The site on this target, an IrrE N-terminal-like domain-containing protein from Methylococcaceae, posed a mixed chemical problem. Its helices and loops placed aromatic and aliphatic side chains beside an aspartate and lysines, so a binder had to cover nonpolar surface while accommodating charges of both signs. The binder was a nanobody (VHH). All structures and binding outcomes here were computed predictions, not measurements.

Target sequence: MNTFILSDNGKPNHKAVEILTKYWDGVLPIDPAAIAAKMGITVIPVSSRGYSGKAYQVNNQSVIEYDQTEFLLRQRFTIAHELGHHVLSHTDNGHQFRDEANKFSFNISIPEETQANKFAAELLAPEIAIKHFVFKEKINSLTQLAELFSVSTVVMKYRLTNLGLL

Starting nanobody: DVQLVESGGGVVQPGGSLRLSCVASGYDFSTFSMGWYRQAPGKEREKVAHIFRDGTTEYADSAKGRFTISRDESKNTVYLQMNSLRPEDTAAYYCRAVIVRPFVDYWGQGTLVTVSS

Co-folded model of the target and the binder:
Amino acid sequence: MNTFILSDNGKPNHKAVEILTKYWDGVLPIDPAAIAAKMGITVIPVSSRGYSGKAYQVNNQSVIEYDQTEFLLRQRFTIAHELGHHVLSHTDNGHQFRDEANKFSFNISIPEETQANKFAAELLAPEIAIKHFVFKEKINSLTQLAELFSVSTVVMKYRLTNLGLL
Amino acid sequence: DVQLVESGGGVVQPGGSLRLSCVASGYDFSTFSMGWYRQAPGKEREKVAHIFRDGTTEYADSAKGRFTISRDESKNTVYLQMNSLRPEDTAAYYCRAVIVRPFVDYWGQGTLVTVSS
């Protein structure tokens, strides 16, 4: 019998699934801004402030900023990444997280950034939806799946590899 | 088996109002998030509104300020109150029920709304 529980870190996977169970309407691509809004998190587009995204709290209000001048796939991943910081309690006690403007590359030497990246990928390309399309709809091309979920092929390859589907 | 039955469609003049109902049966209504979709002739089906299990709502831009989705747990029913109707609202309206884990959705048969003078 196969199990689908991640062995090394269930925390980001559990949180993404919990959130999708509550706030996802079953429409692809998954809209991370809409999900954040339903969770009471303020999502603010900004322009050219020297970072792709930012997560912080002010007066007990969780805030996400994202650079609206970047291309859409990057904006979507950035919003999901910053949501990860809030969901995983990285912004407690006034901690702020800045994501430097860096094309398709994050500094992942910091554990919180690695956790937020894993959360973002799991939120935007969740196991339950990937398995539905691979096994029920018979869609298994990396490019087709990346387009369907509106994520980069790098993110989709990461997800498929983690699920044992690649 | 889950069934969704829509009602309340009809012909109405521009500026008028209609209330659509969707009664769900065959499963625990509290597990569904519910939505309304519409399809005009020759167009893709589009989301109009969604209401989540906790009562949180979402609307398409074309519906904001004019339409209200609500749910009544005691009647296993989701409603779409449509005010200030316009000719471009003419479509078949479909109810959708969603369970995310495992992913399963269900659709009603649709109810026709015609807005014409």
């Amino acid at each position: 019998m196969n199990t689908f529980i991640l062995s090394d870190n269930g925390k980001p996977n559990h949180k993404a699934v919990e959130i999708l169970t509550k706030y996802w309407d079953g429409v692809l691509p998954i809209d991370p801004a809409a999900i954040a809004a339903k969770m009471g998190i303020t999502v603010i587009p900004v322009s050219s402030r020297g970072y792709s995204g930012k997560a912080y709290q002010v007066n007990n209000q969780s805030v996400i900023e994202y650079d609206q001048t970047e291309f859409l796939l990057r904006q979507r991943f950035t919003i999901a990444h910053e949501l990860g910081h809030h969901v995983l309690s990285h912004t407690d006690n006034g901690h702020q997280f800045r994501d430097e403007a860096n094309k398709f590359s994050f500094n992942i030497s910091i554990p919180e950034e690695t956790q937020a990246n894993k959360f973002a990928a799991e939120l935007l390309a969740p196991e339950i939806a990937i398995k539905h399309f691979v096994f029920k709809e018979k869609i298994n091309s990396l490019t087709q799946l990346a387009e369907l979920f509106s994520v980069s092929t790098v993110v989709m390859k990461y997800r498929l590899t983690n699920l044992g589907l690649l | 088996d889950v069934q969704l039955v829509e009602s309340g469609g009809g012909v109405v003049q521009p500026g008028g109002s209609l209330r659509l109902s969707c009664v769900a049966s065959g499963y625990d209504f509290s597990t569904f998030s519910m939505g309304w979709y519409r399809q005009a002739p020759g167009k893709e089906r589009e989301k109009v509104a969604h209401i989540f299990r906790d009562g949180t709502t979402e609307y398409a831009d074309s519906a904001k300020g004019r339409f209200t989705i609500s749910r009544d747990e005691s009647k296993n029913t989701v409603y779409l109150q449509m005010n200030s109707l316009r000719p471009e609202d003419t479509a078949a309206y479909y109810c959708r029920a969603v369970i995310v884990r495992p992913f399963v959705d269900y659709w009603g048969q649709g109810t026709l709304v015609t807005v014409s003078s």

Residues were numbered sequentially along each chain, not by an antibody scheme. All mutations were in the nanobody, and each mutant was built on and compared with the current lead, initially the starting design.

## Mutant 1

With V to I at position 100 and R to L at position 101, the nanobody was predicted to bind more avidly. In CDR3, V100 had rested against target L20, T21 and W24, and I100 kept the latter two. R101 had lain against target V17, whereas L101 grazed V17, T21 and I128. Greater hydrophobicity plausibly suited this largely nonpolar patch, although neither mutation was tested alone. This mutant became the current lead.

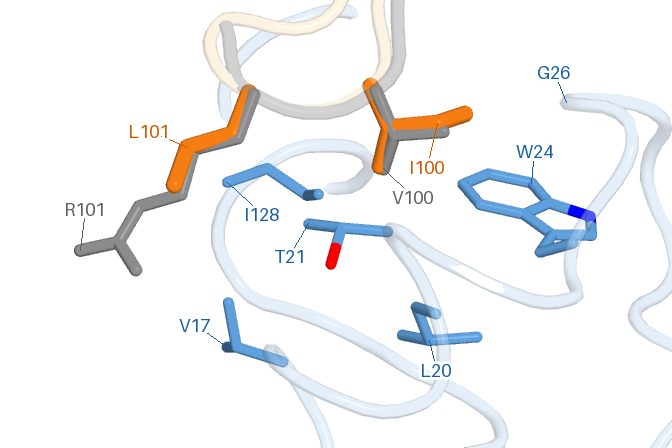
V to I at 100 and R to L at 101 near target V17, T21 and W24, with old side chains gray, new ones orange and target residues blue. The close-ups each come from a single predicted structure, whose polar contacts are dashed; a bond that most other predictions lack is treated as absent in the text.

## Mutant 2

Grafting D to S at position 54 and T to V at position 56 onto the current lead improved its predicted grip. In CDR2, D54 had no steady contact, while S54 brushed target K22 and Y23. V56 sat more firmly than threonine against target K38, perhaps favoring the lysine's hydrocarbon stem. Binder R96 lost a hydrogen bond to the target G26 backbone, but both mutations were carried forward.

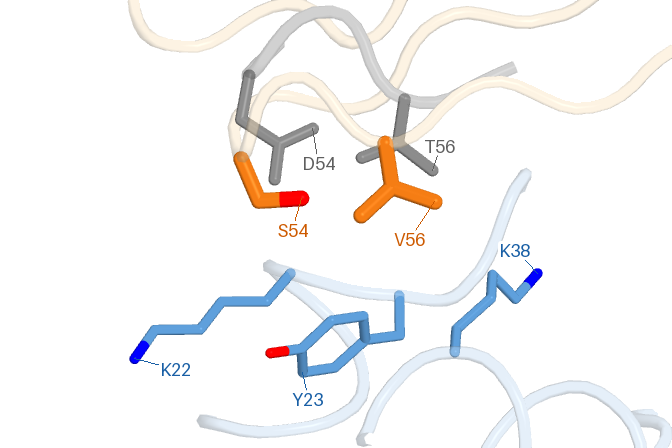
D to S at 54 and T to V at 56 near target K22, Y23 and K38.

## Mutant 3

L to F at position 101 and F to I at position 103 made predicted binding far weaker. The model could not place the mutant reliably, leaving no new contacts to read. Binder F103 had covered target W24, G26, I128, A129 and H132, a broad surface that isoleucine probably could not span, though F101 may also have contributed.

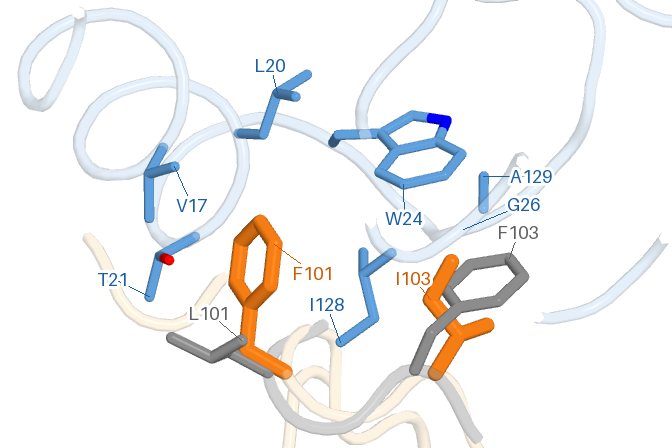
L to F at 101 and F to I at 103 near target V17, W24 and I128.

## Mutant 4

F to Q at position 52, E to Q at position 58 and R to W at position 96 greatly destabilized the modelled complex, and its geometry became uncertain. Binder F52 had lain across target Y23, W24, D25 and K38, E58 had formed a salt bridge with K38, and R96 had hydrogen-bonded to the D25 backbone. Losing the ring or either charge could have been responsible.

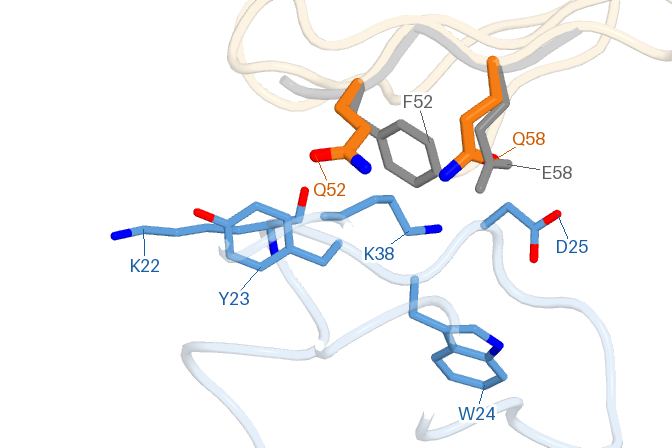
F to Q at 52 and E to Q at 58, overlaid on the earlier pose near target Y23, D25 and K38.

## Mutant 5

For F to L at position 52 and R to L at position 96, the model indicated severely impaired binding, with no dependable placement. Leucine kept position 52 nonpolar but lacked a flat ring, and at 96 it could not donate a side-chain hydrogen bond to target D25. Hydrophobicity alone apparently did not suffice.

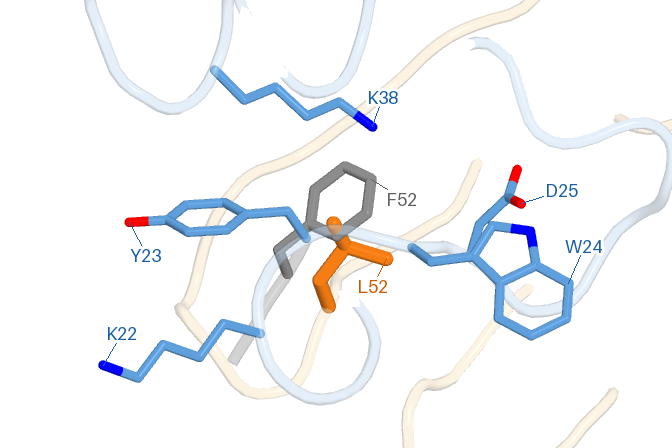
F to L at 52 near target Y23, W24, D25 and K38.

## Mutant 6

Once F to Y at position 52 and F to H at position 103 were introduced, the current lead remained by far the better predicted binder. No trustworthy complex emerged. Tyrosine only added a hydroxyl to the ring facing target Y23 and W24, whereas histidine put a smaller, polar ring where F103 had met target I128 and A129. The latter seemed the likelier cause.

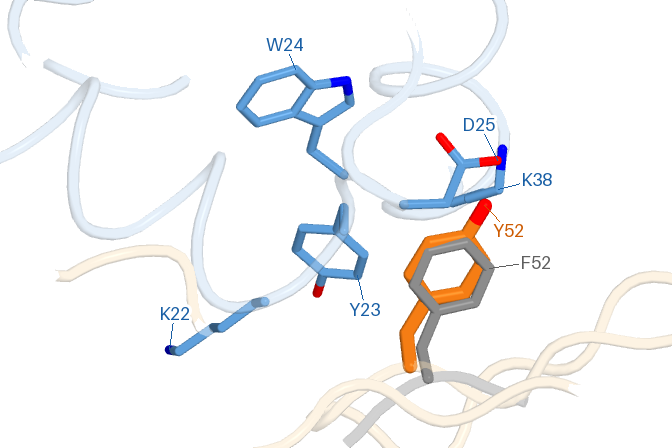
F to Y at 52 near target Y23, W24 and K38.

## Mutant 7

With R to K at position 96 and V to G at position 98, the nanobody was expected to bind far less avidly, and its position was unresolved. Both original CDR3 residues had contacted target D25. Lysine kept the charge but not arginine's reach or hydrogen-bonding geometry, while glycine removed a side chain and may have made the loop more flexible.

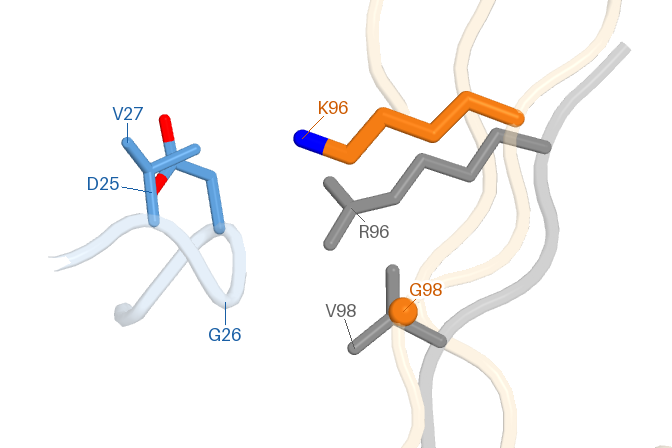
R to K at 96 and V to G at 98 near target D25 and G26.

## Mutant 8

Grafting H to K at position 50 and F to S at position 103 onto the current lead sharply loosened its predicted grip, leaving no credible arrangement. In CDR2, H50 had rested against target D25. Any attraction between lysine and that aspartate was apparently insufficient, while serine gave up the large nonpolar face that F103 had presented to target W24 and I128.

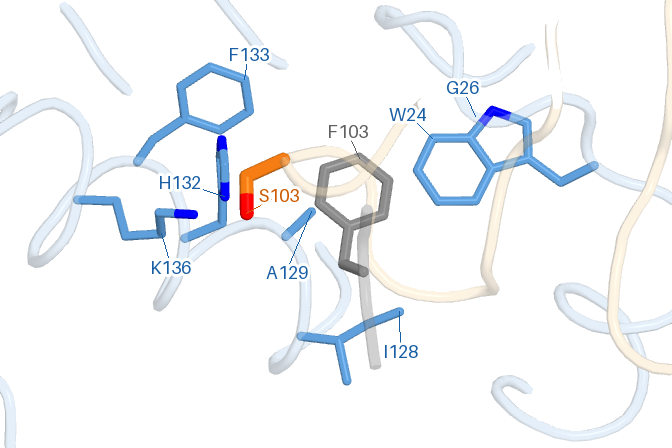
F to S at 103, overlaid on the earlier pose near target W24, I128 and H132.

## Mutant 9

S to L at position 33, I to P at position 100 and L to T at position 101 made computed binding much weaker, without a settled binding mode. In CDR1, S33 had just reached target W24, where leucine may have been too bulky. Proline could have distorted CDR3 where I100 had met target L20, T21 and W24, and threonine reduced the neighboring nonpolar surface.

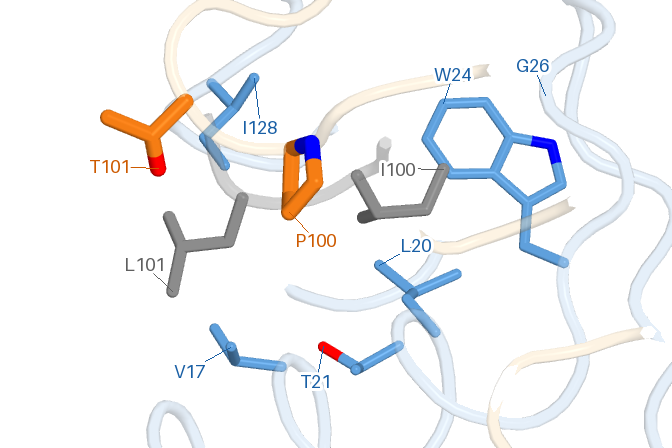
I to P at 100 and L to T at 101 near target V17, L20 and W24.

## Mutant 10

H to N at position 50 and I to K at position 100 strongly destabilized the predicted complex, which could not be modelled reliably. Asparagine removed the ring beside target D25. Lysine brought a charge to the position facing target L20 and W24, where burial would probably be costly.

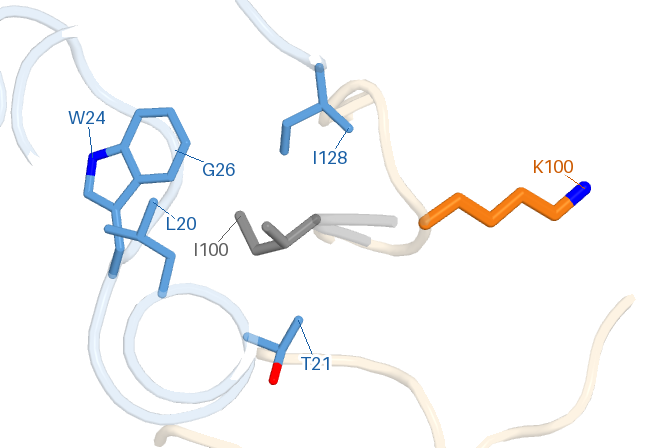
I to K at 100, overlaid on the earlier pose near target L20, T21 and W24.

## Mutant 11

For F to V at position 52, R to F at position 53 and I to L at position 100, the model returned greatly impaired binding and no convincing orientation. Binder R53 had only skimmed target T21. Valine removed the ring against target Y23 and W24, and leucine altered the branching at 100, so even this entirely hydrophobic set may have fitted poorly.

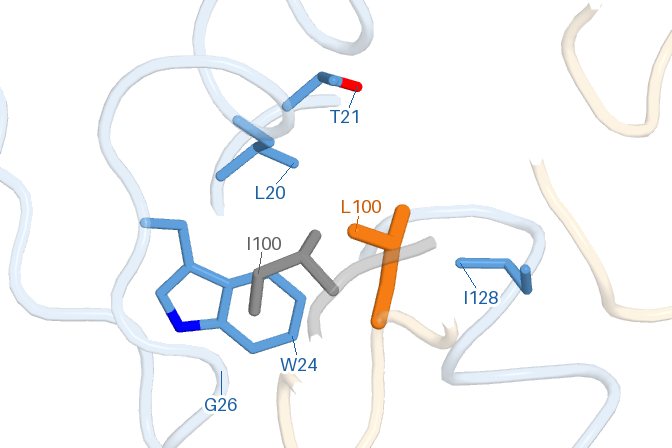
I to L at 100 near target L20, T21 and W24.

## Mutant 12

After S to N at position 33, F to Y at position 52 and I to M at position 100, the current lead was still much the stronger predicted binder. The mutant's placement was indeterminate. All three original residues had touched target W24. Asparagine may have crowded it, or flexible methionine may have fitted less well than β-branched isoleucine.

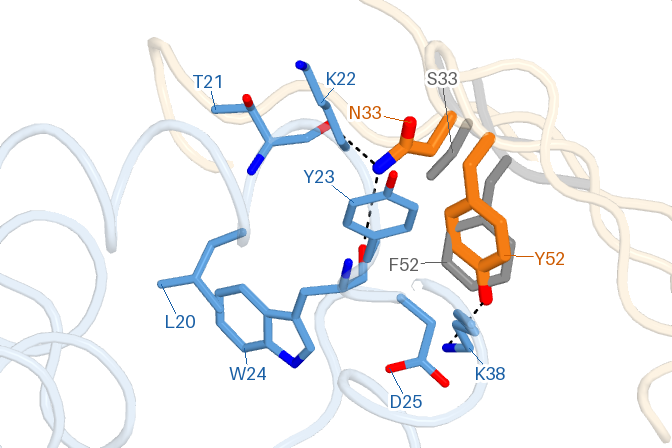
S to N at 33 and F to Y at 52 near target Y23, W24 and D25.

## Mutant 13

With R to N at position 96, I to L at position 100 and F to M at position 103, modelled binding was far less avid, and no reliable interface formed. Asparagine was probably too short to reproduce the R96 bond to target D25, and both hydrophobic CDR3 contacts with target W24 changed shape.

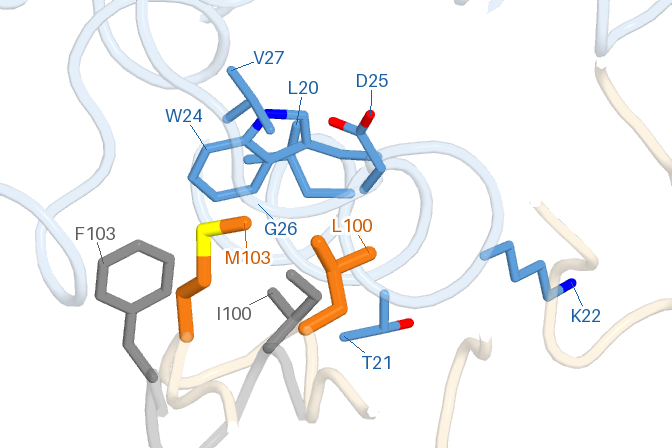
I to L at 100 and F to M at 103, overlaid on the earlier pose near target L20, W24 and G26.

## Mutant 14

Grafting S to N at position 33, V to Y at position 56 and F to I at position 103 onto the current lead greatly loosened its expected grip. Docking was inconclusive. Larger residues replaced those beside target W24 and K38, and the loss of the F103 ring again accompanied a steep decline, although its share could not be separated.

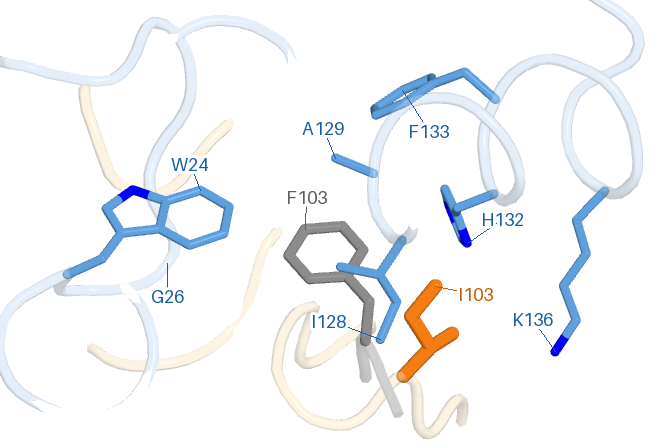
F to I at 103 near target W24, I128, A129 and H132.

## Mutant 15

R to V at position 53 and L to Q at position 101 made little difference to predicted binding. V53 lightly touched target K22 as well as T21, and Q101 settled against target I128. Binder S54 gained hydrogen bonding to the K22 backbone, without a net benefit. Position 101 thus appeared to tolerate a polar residue, and the current lead was retained.

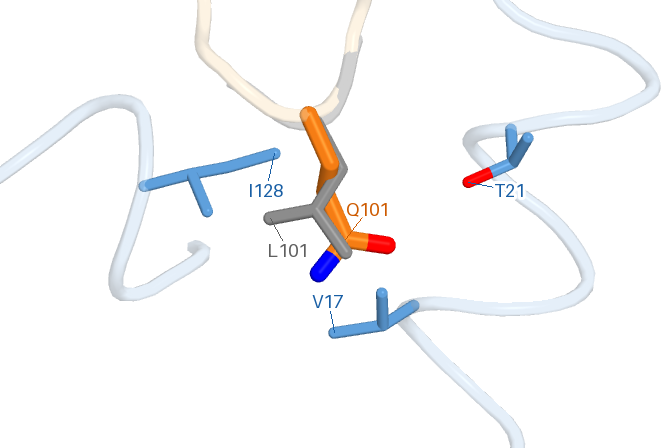
L to Q at 101 near target V17, T21 and I128.

## Mutant 16

R to L at position 53 and E to L at position 58 greatly destabilized the computed complex, leaving its structure uncertain. Since position 53 had just accepted valine, the lost salt bridge between binder E58 and target K38 was the likelier cause. Relieving the proximity of E58 to the like-charged target D25 apparently did not compensate.

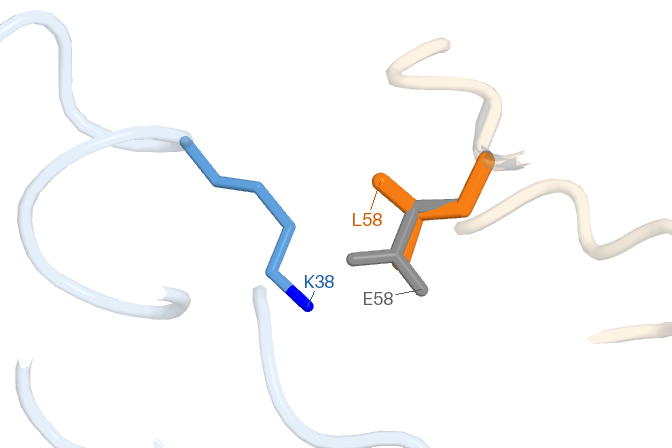
E to L at 58, overlaid on the earlier pose near target K38.

## Mutant 17

For F to Y at position 52, R to V at position 53 and P to L at position 102, the model indicated improved binding. Y52 kept the phenylalanine's contacts, V53 grazed target T21 and K22, and L102 brushed target I128, whereas proline had made no steady contact. Binder S33 gained a hydrogen bond to the target W24 backbone, while F103 lost contact with target G26.

Binder S54 again bonded to the target K22 backbone, as in mutant 15, suggesting that the shared V53 helped position CDR2. The result also suggested that Y52 had suffered from its companion mutations in mutants 6 and 12. No single mutation could be credited, and all three entered the current lead.

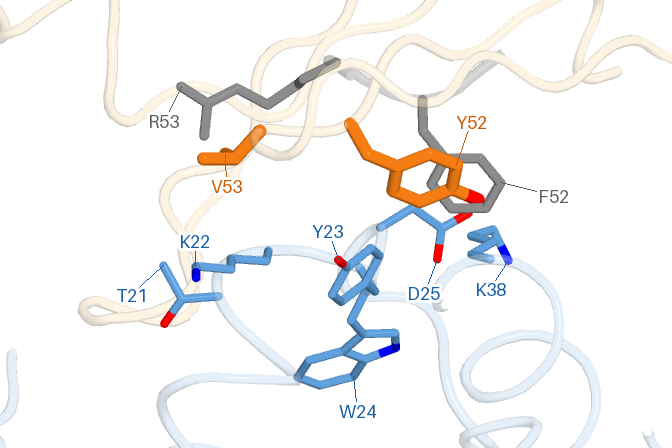
F to Y at 52 and R to V at 53 near target T21, K22, Y23 and W24.

## Mutant 18

With H to Y at position 50 and L to Q at position 101, the current lead was roughly matched in predicted binding. Y50 lay against target D25 as histidine had, consistent with a preference for a ring there. Q101 traded light contacts with target L6, V17, T21 and I128 for a firmer one with T21. Neither mutation was kept.

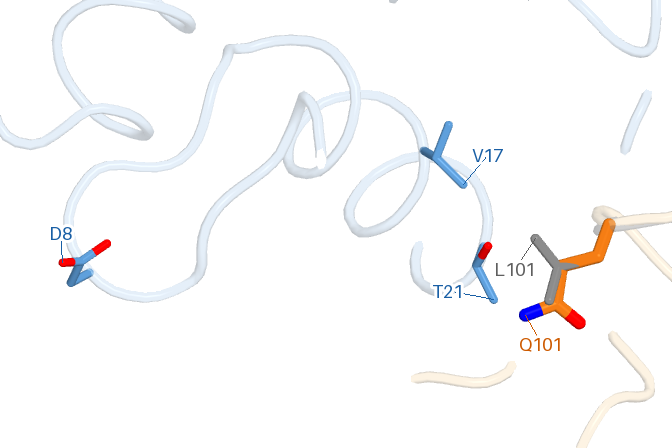
L to Q at 101 near target D8, V17 and T21.

## What the predictions favored

The best design overall was mutant 17, which had a confidently modelled interface and was predicted to bind far better than the start. It carried the new residues Y52, V53, S54, V56, I100, L101 and L102.

Final nanobody: DVQLVESGGGVVQPGGSLRLSCVASGYDFSTFSMGWYRQAPGKEREKVAHIYVSGVTEYADSAKGRFTISRDESKNTVYLQMNSLRPEDTAAYYCRAVIILLFVDYWGQGTLVTVSS

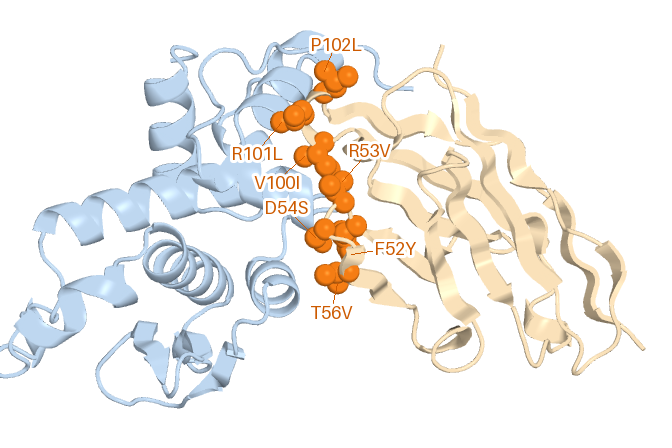
The final complex, with the target pale blue, the nanobody pale orange and side chains that differ from the start as orange spheres.

The predictions favored a binder that surrounded target W24 with aromatic and branched side chains: phenylalanine or tyrosine at 52, isoleucine at 100, and phenylalanine at 103, which also reached target I128, A129, H132 and F133. Around target D25, they favored the salt bridge from framework K47, which was never varied, the backbone hydrogen bond from R96, V98 and a ring at 50. Target K38 was served by binder E58 and V56. Serines at 33 and 54 bonded to the target backbone, the latter with valine at 53. Position 101 was more permissive, accepting leucine or glutamine.

Every mutant that replaced S33, E58, R96, I100 or F103, or removed the ring at 52, had far weaker predicted binding. Because mutations always came in groups, these associations did not prove individual effects, but they argued for avoiding such replacements, even conservative ones.